Designing a minibinder against a RinA family phage transcriptional activator

This site asks a binder to cover exposed methionine, isoleucine and leucine side chains while accommodating the charged and amide groups scattered among them. It lies on helices of a RinA family phage transcriptional activator from Clostridia, and the binder is a helical protein of 90 residues.

The target, possibly one domain of the protein: MQQLLYSGGESFIEIKTIERQLIKELKRNGLWNYGKEAITHTLHDIERFKKFITLIQDNAISSEEKYSAAIYVKTFNNSLKLLSNMIDERDFSIFYNYYVLDKNRNIISDALNIDVTTISRTKYKALRVLSIILYPDLNMLDMII

The starting binder: MSEKSRARLYELMLAAARVVNVAKEAFQQTGDEEVLDEAQELLNELVEEVKEKRDEADDDGDDEVVDLADRILEQLDLFTKMLKAMRKMA

The predicted pose of the binder on its target:
Amino acid sequence: MQQLLYSGGESFIEIKTIERQLIKELKRNGLWNYGKEAITHTLHDIERFKKFITLIQDNAISSEEKYSAAIYVKTFNNSLKLLSNMIDERDFSIFYNYYVLDKNRNIISDALNIDVTTISRTKYKALRVLSIILYPDLNMLDMII
Amino acid sequence: MSEKSRARLYELMLAAARVVNVAKEAFQQTGDEEVLDEAQELLNELVEEVKEKRDEADDDGDDEVVDLADRILEQLDLFTKMLKAMRKMA
Repeated sequence: MQQLLYSGGESFIEIKTIERQLIKELKRNGLWNYGKEAITHTLHDIERFKKFITLIQDNAISSEEKYSAAIYVKTFNNSLKLLSNMIDERDFSIFYNYYVLDKNRNIISDALNIDVTTISRTKYKALRVLSIILYPDLNMLDMII
Repeated sequence: MSEKSRARLYELMLAAARVVNVAKEAFQQTGDEEVLDEAQELLNELVEEVKEKRDEADDDGDDEVVDLADRILEQLDLFTKMLKAMRKMA
């Protein structure tokens, strides 16, 4: 890590070289599209979670497929429990209703008597925390750009 | 000068993310809270080094590096909260 981020003496050319090496290393490790990438992956994970819950209840699939889906659902639920321990109950409820239960913002706003703009900010903040739980290295790269 | 400071801050942030990932994987496999303690100690050392770089940039009047360091410190706070939350799941 240190050698990839630091190449010796401090000249303008060497500093530019260090930044270039950092970007190259991040690309090699698949971290270049961080921030956006972590959010995108998290959204895909939520969609997979919802699909696998449906698969567990589907009588047409094999017991082996149900078992694999159940393992994924259990693992993802652990991440949701971690999220619930990191943010307050109201914010978790807003997140869950929006991203997992697919309720639109107006429905959540009416049910909780909370402004739609606040719903939008709160659900996104919670999604970012979940993305940090799931992909901490991808999230730090948002700061490079 | 500011490019060197930014490169060091990126290095510190990468190290912190690595510490958290390793701790998460190890804790999930073992349930050993000592892994979380060790990760927090390493994270604290990284926090102190980021603060040192922030103070140097502040003395130099390099507001861009100060802003970056502050954003990194906010992320490191989230990593600390994550380690604490993991302990609650044990």

Structures and binding changes alike are computed predictions, not measurements. Each round mutates the incumbent, the best binder so far.

Round 1 tries L14V+A85F+M86L. The binder's Leu14 rests on target Met140, its Ala85 on target Asn85 and Met86, and its Met86 on target Leu82. For this variant, we'd expect weaker binding than the incumbent's. No reliable pose emerges, and the three mutations cannot be separated.

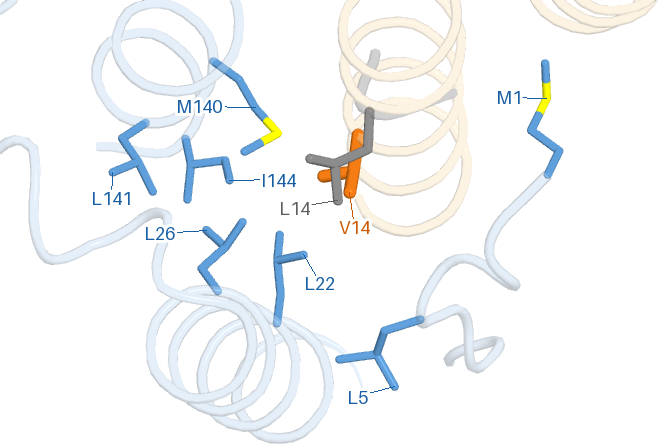
L14V near target Met140 and Ile144, with the old side chain gray, the new one orange and target residues blue. These views use one predicted model apiece and draw its polar contacts as dashes; the text follows the consensus of the predictions, so the two can differ.

Round 2, E11L+L14E, replaces Glu11, which has no steady partner, and Leu14, against target Met140. Judged against the incumbent, it confers diminished predicted binding. The pose is uncertain, though burying a carboxylate against methionine could be costly.

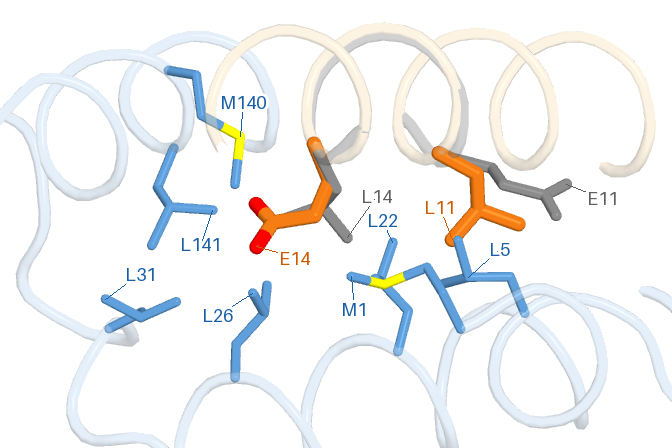
E11L+L14E laid onto the earlier pose, near target Met140 and Leu141.

In round 3, I72L+M82Q, the binder's Ile72 starts against target Met143, and its Met82 against target Met86 and Ile133. The pair leaves modelled binding essentially unchanged. Leu72 only grazes its partner, Gln82 keeps both of its own, and binder Arg18 gains a salt bridge to target Glu25. Glutamine's methylenes may stand in for methionine's. Neither mutation is kept.

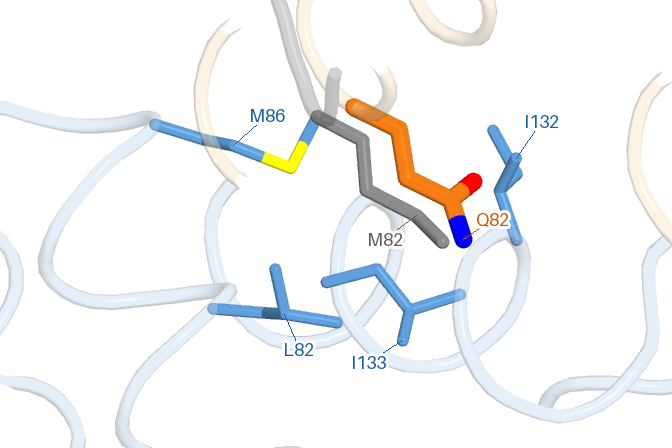
M82Q beside target Met86 and Ile133.

Round 4, I72K+F79Y, changes Ile72, on target Met143, and Phe79, on target Ile132 and Pro136. The binder bearing it is predicted to underperform the incumbent. It cannot be placed confidently; either new polar group might suit these nonpolar contacts poorly.

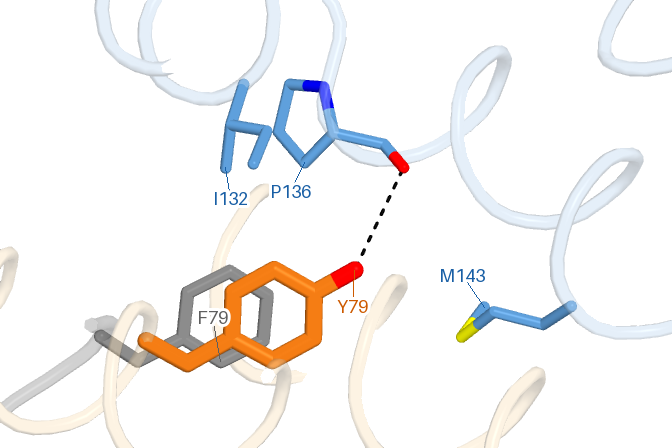
F79Y with target Ile132, Pro136 and Met143.

Round 5 makes M13F, where the methionine touches target Met140. We'd expect binding on par with the incumbent's. Phe13 reaches target Met140 and Met143 in a shifted pose, apparently without benefit, so the methionine stays.

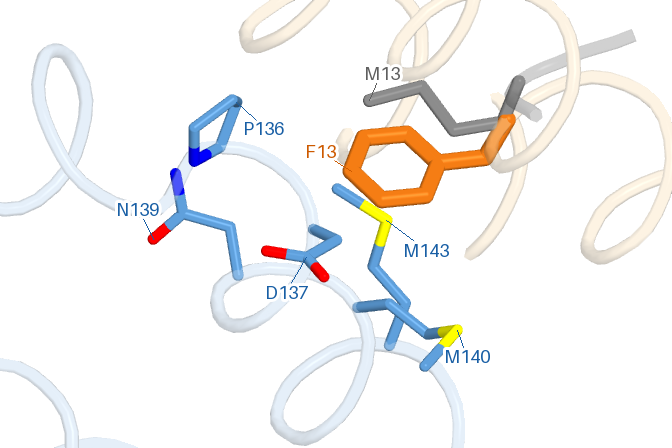
M13F near target Met140 and Met143.

Round 6 brings Y10Q+A17Y. Tyr10 lies against target Ile144, and Ala17 against target Asp137. Compared with the incumbent, the pair confers improved predicted binding and is carried forward. Gln10 keeps the packing and hydrogen-bonds to the backbone of target Ile144, while Tyr17 spreads over target Pro136, Asp137 and Met140. The pose shifts, costing Lys24 its hydrogen bond to target Ile133 and parting Met13 and Phe79 from target Met140 and Pro136, respectively. The ring's broader coverage, the new hydrogen bond or both may outweigh those losses.

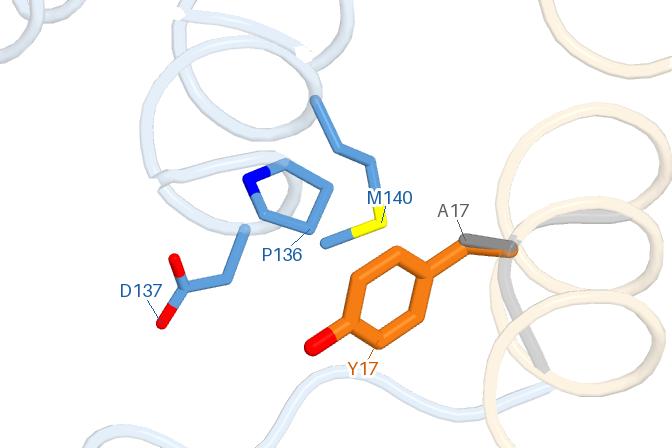
A17Y with target Pro136, Asp137 and Met140, the old binder laid onto the new pose.

Round 7, E25Q, neutralizes a binder glutamate with no steady target contact. It leaves computed binding about the same and is not kept. Although the pose moves, the glutamine finds no partner either, so this charge probably matters little.

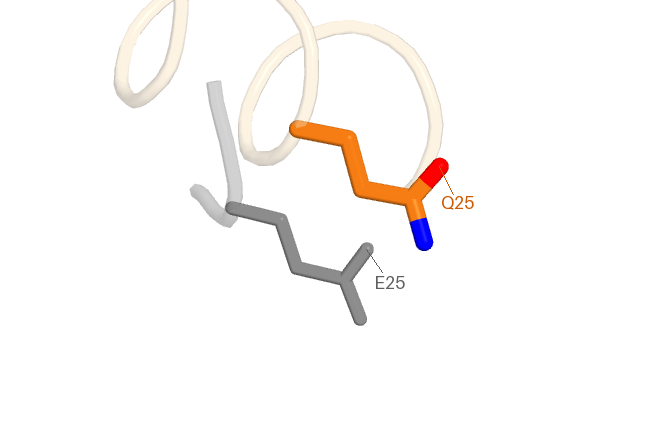
E25Q, with no target residue close enough to draw.

Round 8, K81E, reverses the charge of a binder lysine that brushes target Met86. This binder underperforms the incumbent in the prediction. Glu81 still brushes that methionine, but the pose shifts: binder Leu78 gains target Met86, Val129 and Ile132, while Gln75 loses target Ile132 and Met82 loses target Ile133. The local contact doesn't explain the decline; longer-range electrostatics might.

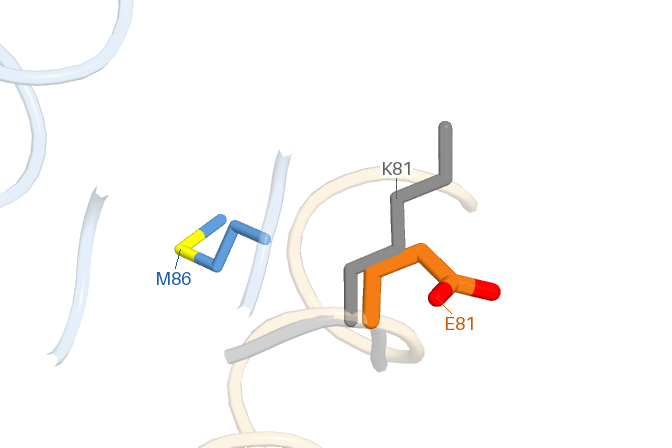
K81E beside target Met86.

Round 9 is L14H+K81R+M86G. Leu14 now sits on target Met140 and Ile144, while the binder's Lys81 and Met86 graze target Met86 and Leu82, respectively. We'd expect much weaker binding than the incumbent's. There is no dependable pose; a polar ring in a greasy patch and a helix-loosening glycine are both suspects.

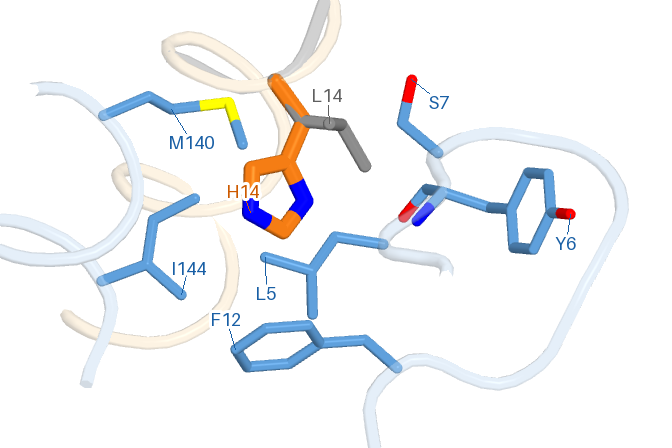
L14H laid onto the earlier pose, near target Phe12, Met140 and Ile144.

Round 10, E3G+I72V, alters Glu3, now without a steady partner, and Ile72, lightly touching target Met143. Relative to the incumbent, it confers diminished modelled binding. Neither new residue holds a contact; binder Leu78 gains target Val129, and Gln75 loses target Ile132. Valine may be too short, or glycine may fray the first helix.

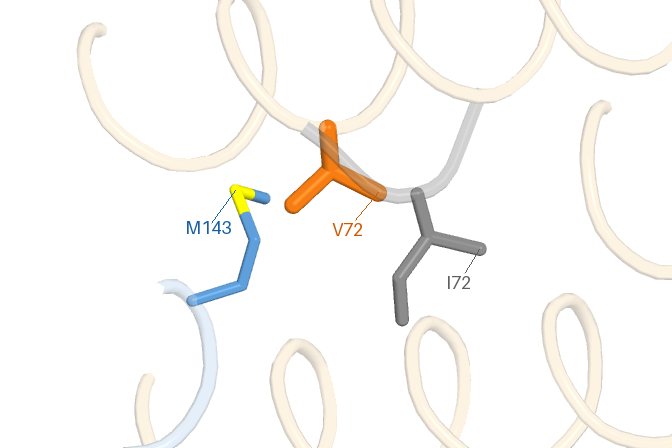
I72V with target Met143.

Round 11 tests Q75Y+K88T. Gln75 meets target Ile132 and Met143, and Lys88 meets target Asn85. The pair weakens predicted binding. Yet in a shifted pose Tyr75 adds packing on target Asn139 and a hydrogen bond to the backbone of target Pro136, and Thr88 hydrogen-bonds to target Asn85. These richer contacts do not explain the result.

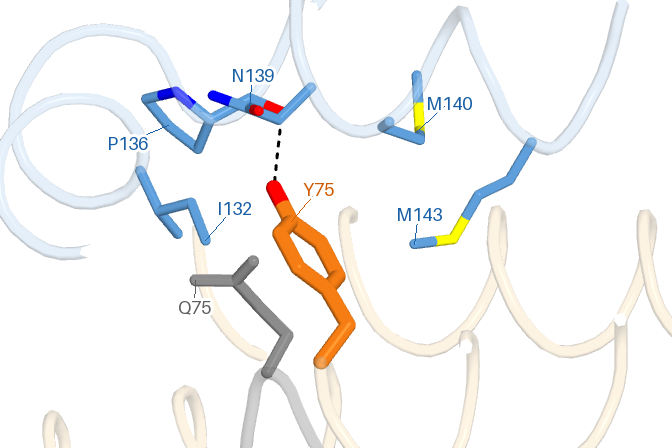
Q75Y among target Ile132, Pro136, Asn139 and Met143.

Round 12 makes K24W+R71D+M89S. Lys24 skims target Ile133, Arg71 forms a salt bridge with target Asp142, and Met89 covers target Asn78, Lys81 and Leu82. The resulting binder is predicted to fall far short of the incumbent. Without a trustworthy pose, I can only infer that Asp71 repels the former salt-bridge partner or that serine sacrifices packing.

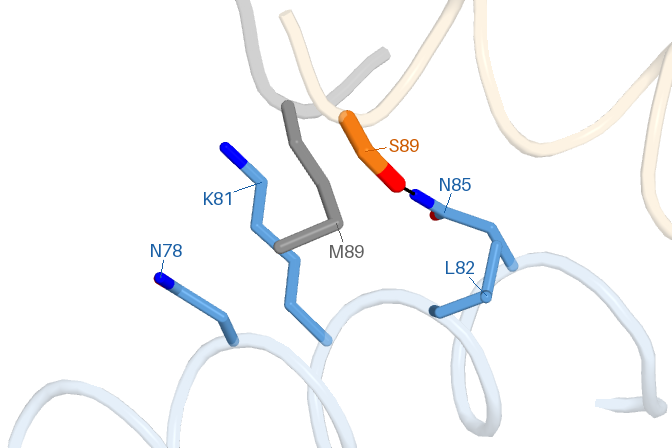
M89S with target Asn78, Lys81, Leu82 and Asn85.

Round 13, M13W+L14W+A85V, enlarges Met13, on target Met143; Leu14, on target Met140 and Ile144; and Ala85, on target Asn85. We'd expect binding far weaker than the incumbent's. The placement is unresolved, and crowding at any of these positions is plausible.

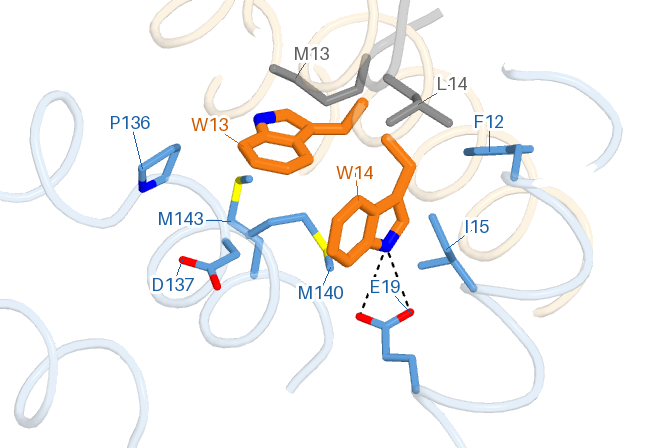
M13W and L14W near target Phe12, Met140 and Met143.

Round 14 makes A85N alone, at the alanine facing target Asn85. Judged against the incumbent, it confers poorer computed binding. No convincing pose results. The helices may approach too closely here for a larger side chain, which would also fit the variants containing phenylalanine and valine.

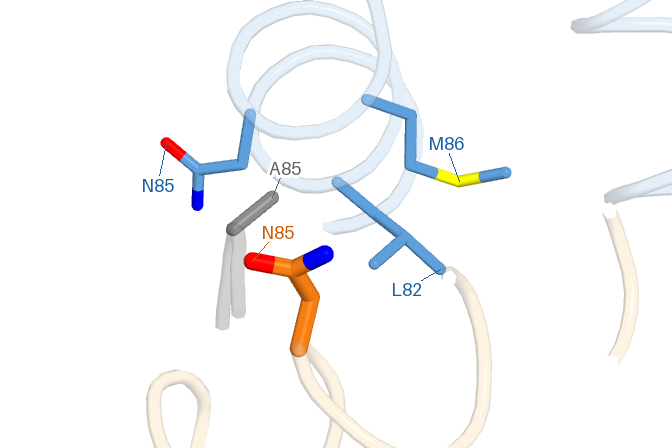
A85N opposite target Leu82, Asn85 and Met86.

Round 15 makes L14V alone, shortening the leucine on target Met140 and Ile144. It strengthens predicted binding and joins the incumbent. Val14 contacts target Phe12 and Met140 as the pose shifts. Tyr17 trades packing on target Asp137 for a hydrogen bond to the backbone of target Met140, Leu78 gains target Met86 and Val129, and Gln75 loses target Ile132. A smaller nonpolar group may let the helices settle better. Round 1's loss thus probably reflects the accompanying mutations or the earlier background.

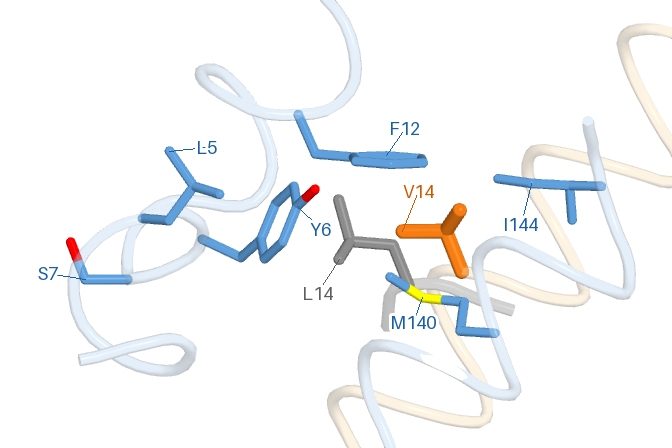
L14V near target Phe12, Met140 and Ile144.

Round 16 is V20L+N21M+M82Q. Val20 has no steady contact, Asn21 skims target Pro136 and Asp137, and Met82 lies on target Leu82 and Met86. This binder is predicted to outperform the incumbent by a wide margin, and replaces it. Met21 settles on target Pro136, Leu20 finds no partner, and Gln82 keeps the methionine's neighbours. Gln10 adds a hydrogen bond to the backbone of target Met143, Val14 reaches target Ile144, Tyr17 reverses its earlier trade, and Leu78 leaves target Met86 and Ile132. Methionine against proline is an attractive explanation, but no mutation is isolated.

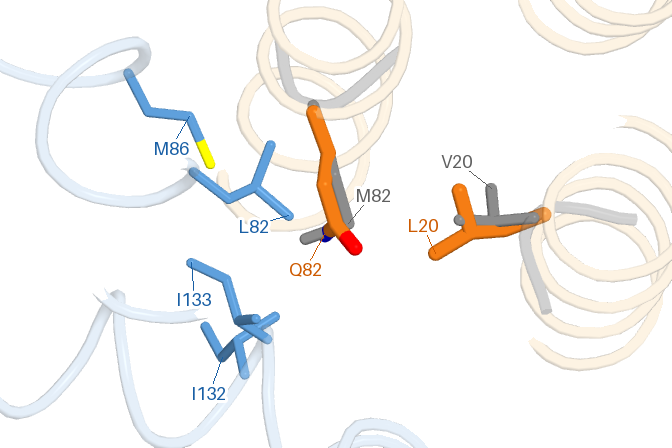
V20L and M82Q, with target Leu82, Met86, Ile132 and Ile133.

Round 17, A39G+Q40V+D63K, changes two residues in the second helix and one in the third, none steadily touching the target. We'd expect stronger binding than the incumbent's, and all three are kept. The new residues make no steady contacts either. Elsewhere, Gln75 hydrogen-bonds to the backbone of target Asn139 and Phe79 regains target Ile132 and Pro136, while Lys88 loses target Asn85 and Met89 loses target Asn78. The effect is presumably indirect, perhaps through helix packing or overall charge.

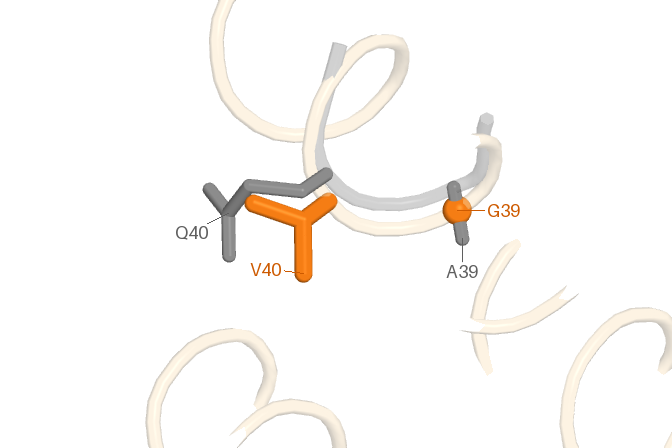
A39G and Q40V, with no target residue close enough to draw.

Round 18 tries V14H+I72N+E74P. Val14 touches target Met140 and Ile144, Ile72 touches target Met143, and Glu74 forms a salt bridge with target Arg128. The combination greatly weakens modelled binding. No reliable pose remains. Polar groups replace two hydrophobic contacts, and proline removes a charge and may distort the third helix; any of these could contribute.

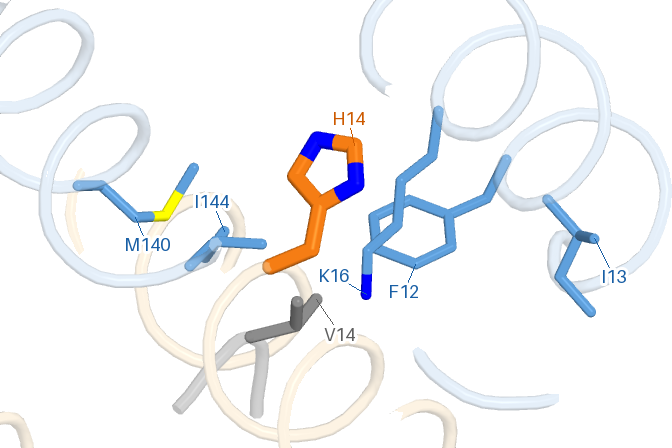
V14H near target Phe12, Met140 and Ile144.

The best design is round 17's, carrying Y10Q+L14V+A17Y+V20L+N21M+A39G+Q40V+D63K+M82Q. It has a confidently modelled interface and is predicted to bind far better than the starting binder.

Its sequence: MSEKSRARLQELMVAAYRVLMVAKEAFQQTGDEEVLDEGVELLNELVEEVKEKRDEADDDGDKEVVDLADRILEQLDLFTKQLKAMRKMA

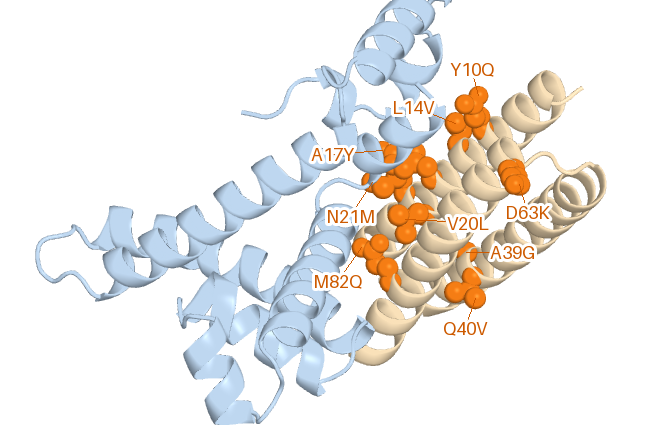
The final complex, target pale blue and binder pale orange, with side chains that differ from the start as orange spheres.

The predictions favor a binder that engages this target through its first and third helices. On the first, they favor an amide at position 10 to bond with the backbone of target Met143 and Ile144, a compact hydrophobe at 14 against target Met140 and Ile144, and tyrosine at 17 across target Phe12, Pro136, Asp137 and Met140. Position 13 accepts methionine or phenylalanine.

On the third helix, nonpolar Leu68 and Ile72 cover target Met143, Leu78 meets target Val129, Phe79 covers target Ile132 and Pro136, and the binder's Met86 and Met89 meet target Leu82. Arg71 and Glu74 complement target Asp142 and Arg128, and Gln75 bonds to the target backbone. The predictions prefer lysine to glutamate at binder position 81, accept glutamine at 82, and favor keeping alanine at 85. Less certainly, since these mutations come in combinations, they disfavor polar or bulky residues at 14, polar ones at 72, an acid at 71, a short side chain at 89, and glycine or proline in the contacting helices.